Student: The target is a bacterial GrpB family protein: MAELFHLRDVPRAQLDAERDRVLARLRSALPPAADAREVGSTAIPTLPGKGDLDLLVRAPAPAFDATRAALDALFPRDPQQLSCADYQGYRVPSPLGLDIAIQLTVLDGRWDDFLPFLDALRTDPDLLARYAALKRAWDGRPMDAYREAKAAFIRAALAAQRARRSADQRPSRSRRSPQTGPSSAAST

The starting nanobody, numbered sequentially along its chain, is: QVQLVESGGGSVQAGGSLRLSCAASGSISGIVAMGWYRQAPGKQRELVAAIMSDGETNYADFVKGRFTISRDNAKNTVYLQMNSLKPEDTAVYYCKAIRTGDYSPLAAVHYWGQGTQVTVSS

Predicted structure:
Amino acid sequence: MAELFHLRDVPRAQLDAERDRVLARLRSALPPAADAREVGSTAIPTLPGKGDLDLLVRAPAPAFDATRAALDALFPRDPQQLSCADYQGYRVPSPLGLDIAIQLTVLDGRWDDFLPFLDALRTDPDLLARYAALKRAWDGRPMDAYREAKAAFIRAALAAQRARRSADQRPSRSRRSPQTGPSSAAST
Amino acid sequence: QVQLVESGGGSVQAGGSLRLSCAASGSISGIVAMGWYRQAPGKQRELVAAIMSDGETNYADFVKGRFTISRDNAKNTVYLQMNSLKPEDTAVYYCKAIRTGDYSPLAAVHYWGQGTQVTVSS
Repeated sequence: MAELFHLRDVPRAQLDAERDRVLARLRSALPPAADAREVGSTAIPTLPGKGDLDLLVRAPAPAFDATRAALDALFPRDPQQLSCADYQGYRVPSPLGLDIAIQLTVLDGRWDDFLPFLDALRTDPDLLARYAALKRAWDGRPMDAYREAKAAFIRAALAAQRARRSADQRPSRSRRSPQTGPSSAAST
Repeated sequence: QVQLVESGGGSVQAGGSLRLSCAASGSISGIVAMGWYRQAPGKQRELVAAIMSDGETNYADFVKGRFTISRDNAKNTVYLQMNSLKPEDTAVYYCKAIRTGDYSPLAAVHYWGQGTQVTVSS
């Protein structure tokens, strides 16, 4: 039977407890230059989702290998994700049974689009409403098709955001530079 | 949508060789990575080898130079040359592709092949 996408309400207190627990471990173990924070749909209170907790770790290029080594010592790598020189995903065991993922990327590197998308959702109520509507429309439908629809939505949103920023900054000419990245398999 | 078709699996004696192939078709524009994973009975699926669109390769530690991943861009096909095979290499080997479109990890979609059995007899 094909896997289905289901919206789930996970109590905020459980998400907060697990987020705080994992972030505390990260801050004590990771190099000081690394930044760790909650991202994904649970970072926006009004956005529905699967109830997965997604954490983002960003490290400057000189600190990336040390940050990855620290994460490797703490948590298992996610076998569903590609491992490469500038990106690594992890699964975090949860005593509460939550699905917790960490995404490690290079600060300002080719994969560093998590925060721009989160910022777009926070500052554009129309975009947020459309993203929430997409998730509701896919509730109970095949997961693989949902992932394709989600990917298309995110790609369009990031492209529009880049175009708006370029238009605001540009005095006379425009240039556009697409960006390439790996992904997490089981995010929001 | 991306389709992945593996071939080249089979049975071989310890010390032997096999070459796995994985052909990608469909919406293959924007594939940034392809690779091989394996799963033995009762074990978790684990990375064997991966190759990025820029040519970067990544190998699991247990490979220890015995396997080589390569890519034929004209055929959108990746290969895994498996030499010096051991009984512990017995598993189902899965091809995987990652397509990102506009090169965003948030917009990436992961595709798996059906798997091909590799059996190494002692």

Tutor: Every structure and binding effect we discuss is computed rather than measured.

Student: Rate the nanobody swaps G101→W/P105→V: do they help, hurt or make no difference?

Tutor: They are predicted to help, and this becomes the baseline. Both sit in CDR3. G101 has no steady contact, whereas tryptophan lays its ring against the target's R155. V105 keeps proline's contacts with target Y87 and W111 but loses F114, and binder L106 gains target D113. The added packing may explain the gain, though neither swap can take sole credit.

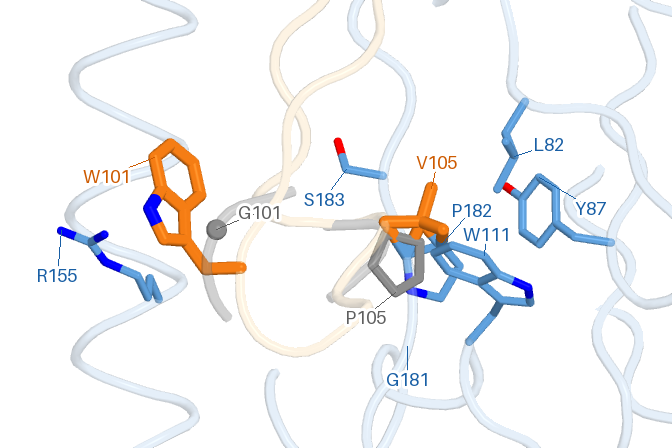
G101→W/P105→V near target Y87, W111 and R155, with old side chains gray, new ones orange and target residues blue. Throughout, dashed lines are the polar contacts of just the one model drawn; only those that persist from model to model count as bonds in the text.

Student: Where does L106→D/Y111→M stand relative to the baseline?

Tutor: Far behind in predicted binding, with no reliable pose. In the baseline's CDR3, L106 nestles against target D113, F114, F117 and I154, and Y111 hydrogen-bonds to target E148. Aspartate would put charge into a mostly oily patch, and methionine lacks tyrosine's hydroxyl. Either could be costly.

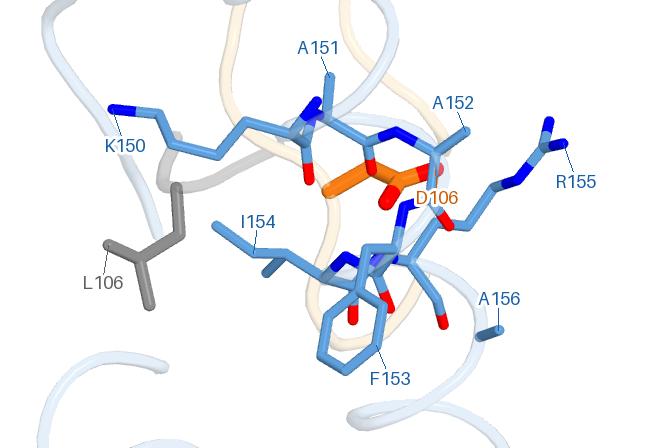
L106→D, laid onto the earlier design's pose, near target A151, I154 and R155.

Student: Is D54→Y/Y103→N a neutral change?

Tutor: No, it is predicted to be detrimental. In CDR2, Y54 rests on the target's R110, which aspartate only grazes. In CDR3, however, N103 keeps R110 while losing tyrosine's contact with target W111. Binder N58 and I98 also lose their hold on target S83 and L82. The new ring apparently cannot offset those losses.

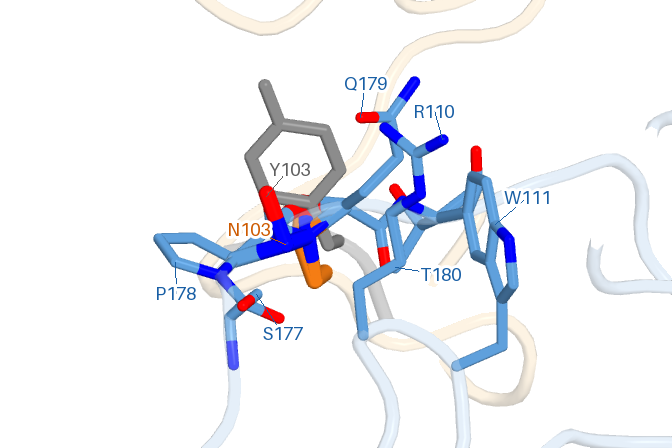
Y103→N beside target R110 and W111.

Student: Is W101→R/V105→P an improvement?

Tutor: No, the prediction is a large step backward, and the pose is uncertain. Arginine would replace the ring on target R155 with a like charge, while restoring proline would stiffen CDR3 beside target Y87 and W111. Repulsion is plausible, but this pair cannot establish it.

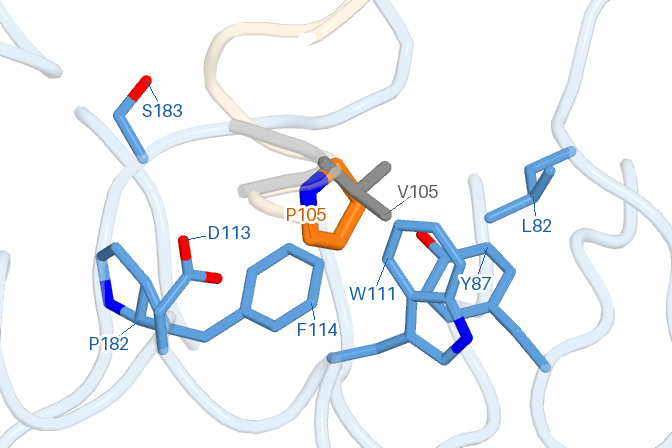
V105→P near target Y87, W111 and F114.

Student: How would you rate W101→D alone?

Tutor: It hurts predicted binding. Aspartate forms a salt bridge with the target's R155 in place of tryptophan's packing. I infer that a broad ring against this arginine is worth more than an opposite charge, perhaps because water competes for exposed charges.

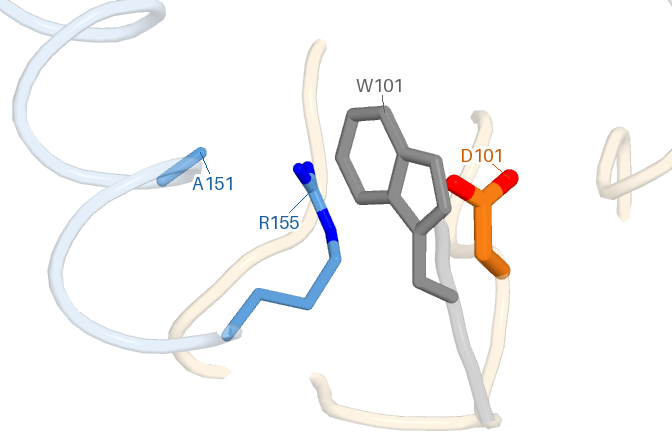
W101→D near target A151 and R155.

Student: Where does E56→T/A107→G land?

Tutor: Behind the baseline, as modelled. E56 in CDR2 lies against target C84 and A85 and hydrogen-bonds to the A85 backbone, while the shorter threonine makes no lasting contact. In CDR3, G107 gains a backbone hydrogen bond to target R155 but gives up alanine's packing on A151, I154 and R155. Both swaps remove contact surface, which may be the cost.

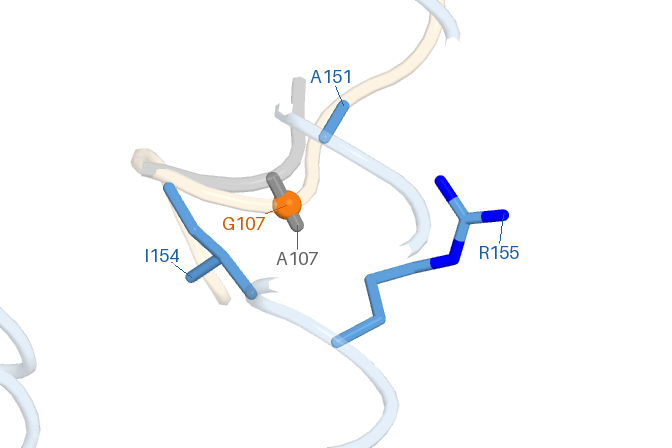
A107→G against target A151, I154 and R155.

Student: Is N58→Q neutral for binding?

Tutor: Yes, it is predicted to be about neutral, so the baseline keeps N58. Both amides hydrogen-bond from CDR2 to the target's S83. The longer glutamine also leans on that serine, with no evident benefit.

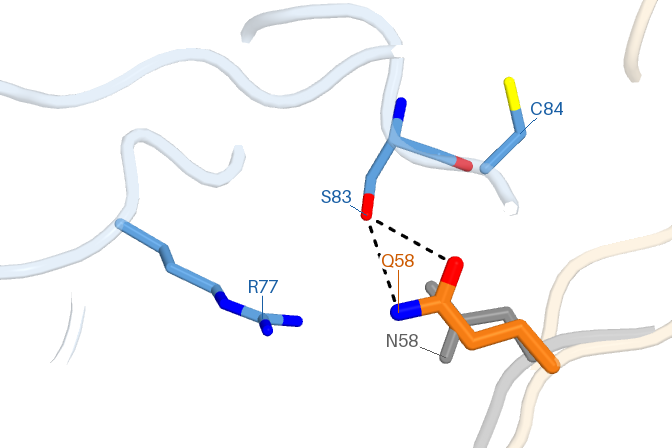
N58→Q near target S83 and C84.

Student: Does V32→P/V105→P improve on the baseline?

Tutor: No, it is expected to bind far worse. P32 in CDR1 presses on target W111, which valine only brushes, and P105 adds F114 to its contacts. Framework Y37 loses target P79. These contacts hardly explain so large a drop, though prolines may distort the loops.

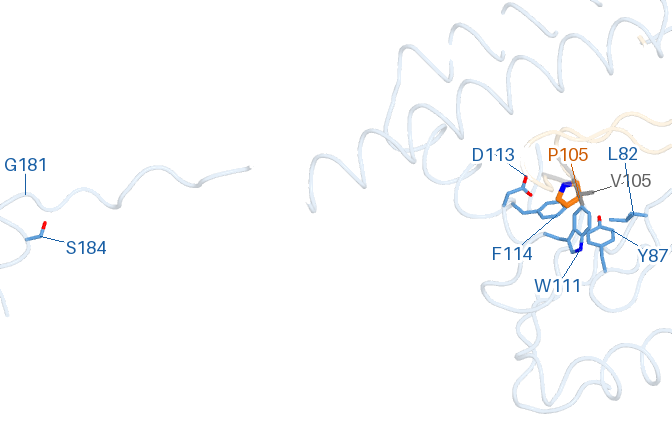
V105→P among target L82, Y87, W111 and F114.

Student: Does D54→N/T100→E help, hurt or neither?

Tutor: It hurts badly in the prediction, leaving no trustworthy pose. In the baseline, D54 only skims target R110, and T100 in CDR3 has no steady partner. The pair removes a negative charge from one loop and adds one to another, but the contacts leave the result unexplained.

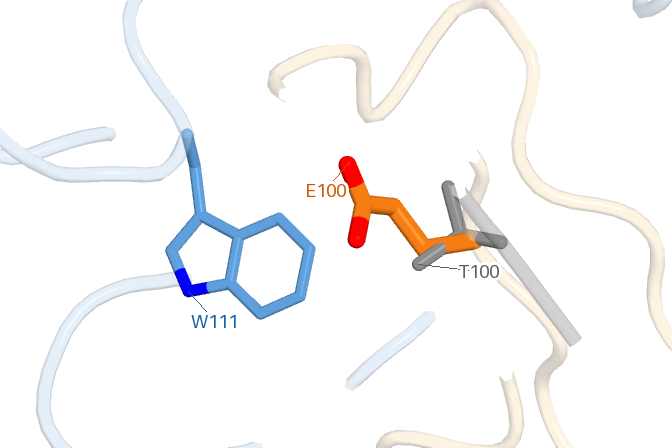
T100→E with target W111.

Student: Where does I98→Y/S104→Y stand?

Tutor: Far behind in computed binding, again without a dependable pose. In CDR3, I98 sits against target L82 and S104 hydrogen-bonds to target D113. Tyrosine is bulkier than either, so crowding or loss of that bond could be responsible.

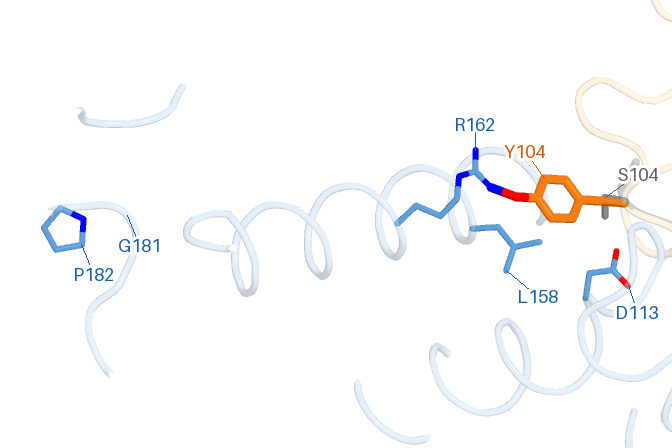
S104→Y near target D113, L158 and R162.

Student: Is A33→L/W101→Y a neutral change?

Tutor: No, it is predicted to be beneficial and becomes the baseline. Y101 keeps a ring on the target's R155, extends to A159 and hydrogen-bonds to R162. In CDR1, A33 only grazes target L82, and leucine lightly touches S83 and C84 too. Binder R99 gains a salt bridge to target E148, while binder M52 and E56 lose packing along the target's L82–A85 loop. Tyrosine's ring and hydroxyl seem well suited to an arginine-rich helix, but leucine may contribute.

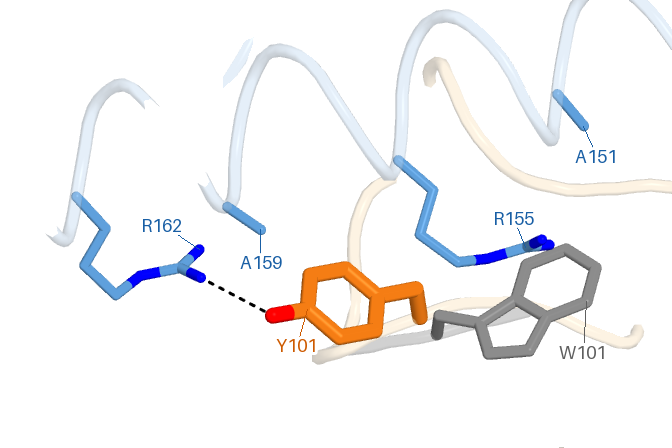
W101→Y along target R155, A159 and R162.

Student: Is K96→R/Y103→R an improvement?

Tutor: No, it is a large predicted setback. At the base of CDR3, K96 hydrogen-bonds to the target backbone at P79 and Q81, and arginine shifts this to P79 and Q80. R103 replaces a ring resting on target R110 and W111 with a positive charge near R110. Binder E56 also loses its salt bridge to R110, and M52 loses target W111. I suspect the disruption around R110, though the swaps are not separated.

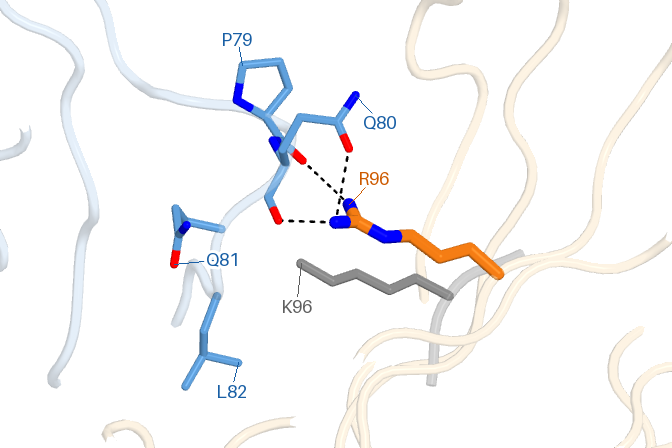
K96→R beside target P79, Q80 and Q81.

Student: How do you rate V109→D?

Tutor: It hurts predicted binding greatly. V109 in CDR3 rests against the target's E148. Aspartate finds a salt bridge to target R155, but binder R99 and Y111 both lose their bonds to E148, and Y101 loses target A159. An acid so near E148 probably upsets more than its new bridge repays.

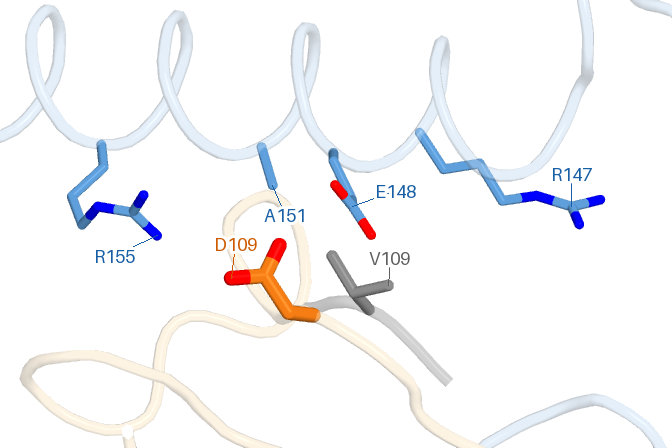
V109→D near target E148, A151 and R155.

Student: Where does I98→T fall relative to the baseline?

Tutor: Far ahead in the prediction, so it is the new baseline. Threonine still packs on the target's L82. Binder L33 settles against target C84, while H110 lets go of target Q80 and Q81. A smaller branched side chain may let the loops seat better, although the contacts alone don't account for such a large gain.

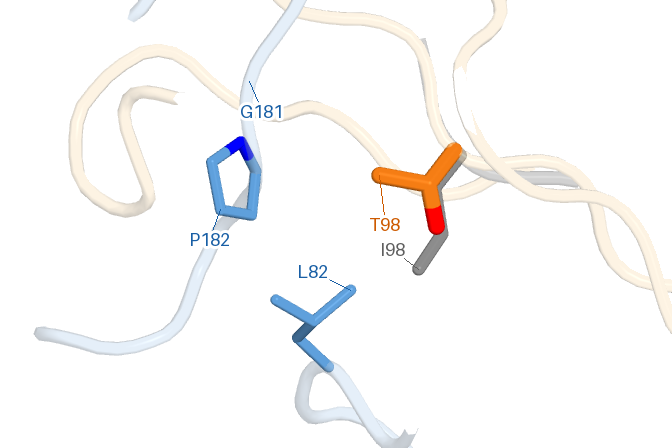
I98→T beside target L82.

Student: Is D102→G/Y103→L neutral?

Tutor: No, it is predicted to be strongly detrimental. D102 in CDR3 forms a salt bridge with target R162, whereas glycine merely brushes R155. L103 only skims target R110 and W111, where tyrosine packs. Binder Y101 shifts from target A159 toward E148 and A151, and L106 and A107 lose contacts with target D113 and I154. The loop seems to slip without the acid and the ring.

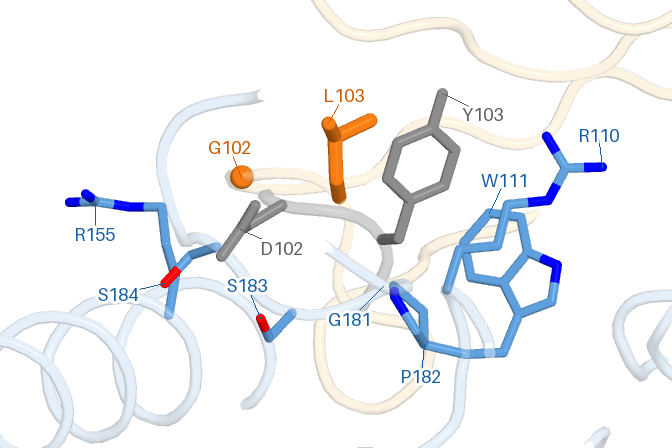
D102→G/Y103→L near target R110, W111 and R155.

Student: Is D102→G/Y103→G an improvement over the baseline?

Tutor: No, it is a predicted step backward, though a smaller one. The bridge to target R162 disappears again, and G103 scarcely reaches target R110, W111 and D113. Binder Y101 shifts as before, L33 loses target C84, and V105 loses its backbone bond to target D113. Since both variants share G102, glycine seems better tolerated than leucine at 103 in that setting, perhaps through flexibility.

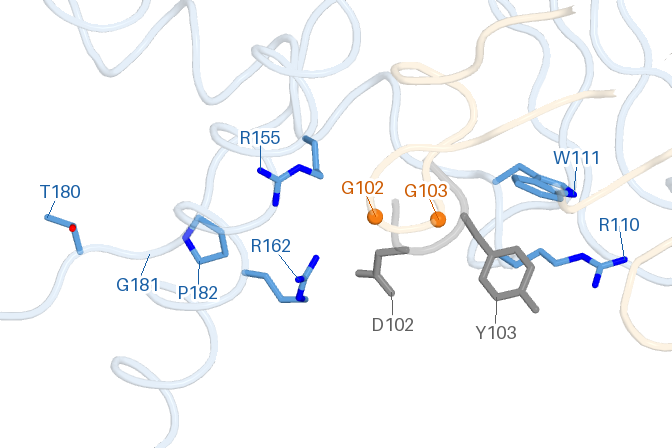
D102→G/Y103→G near target R110, W111, R155 and R162.

Student: Which design comes out best overall?

Tutor: The one carrying A33→L/I98→T/G101→Y/P105→V relative to the start. It has a confidently modelled interface and far better predicted binding: QVQLVESGGGSVQAGGSLRLSCAASGSISGIVLMGWYRQAPGKQRELVAAIMSDGETNYADFVKGRFTISRDNAKNTVYLQMNSLKPEDTAVYYCKATRTYDYSVLAAVHYWGQGTQVTVSS

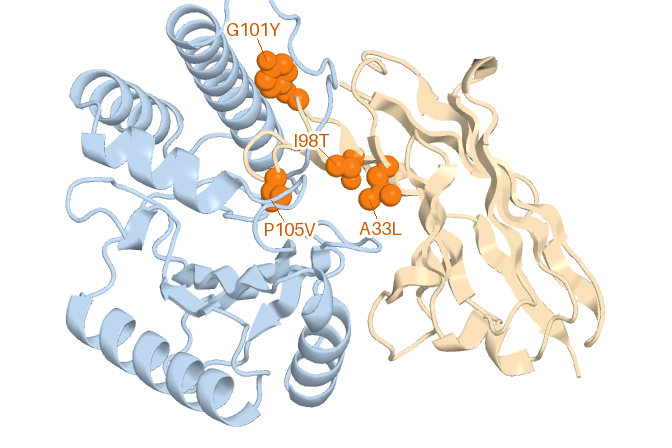
The final complex, with the target pale blue, the binder pale orange and side chains that differ from the start as orange spheres.

Student: What does this target want from a binder?

Tutor: The predictions favor a CDR3 that combines packing with well-placed polar groups. An aromatic at 101 suits the target's R155, and the acid at 102 pairs with R162. Y103 covers target R110 and W111, S104 bonds to D113, and nonpolar V105 and L106 fill the patch around Y87, W111, F114, F117 and I154. Around target E148, the best design keeps a positive R99, a nonpolar V109 and a hydrogen-bonding Y111. Along the target's P79–C84 loop, it uses K96 for backbone bonds, a compact T98 and a nonpolar L33, while the CDR2 acids pair with target R110.

The predictions argue against aspartate at 101 or 109, even when it makes a salt bridge. With less certainty, because these swaps come in pairs, they also disfavor charge at 106, arginine at 101 or 103, bulky rings at 98 and 104, proline at 32 or 105, and giving up the acid and ring at 102 and 103.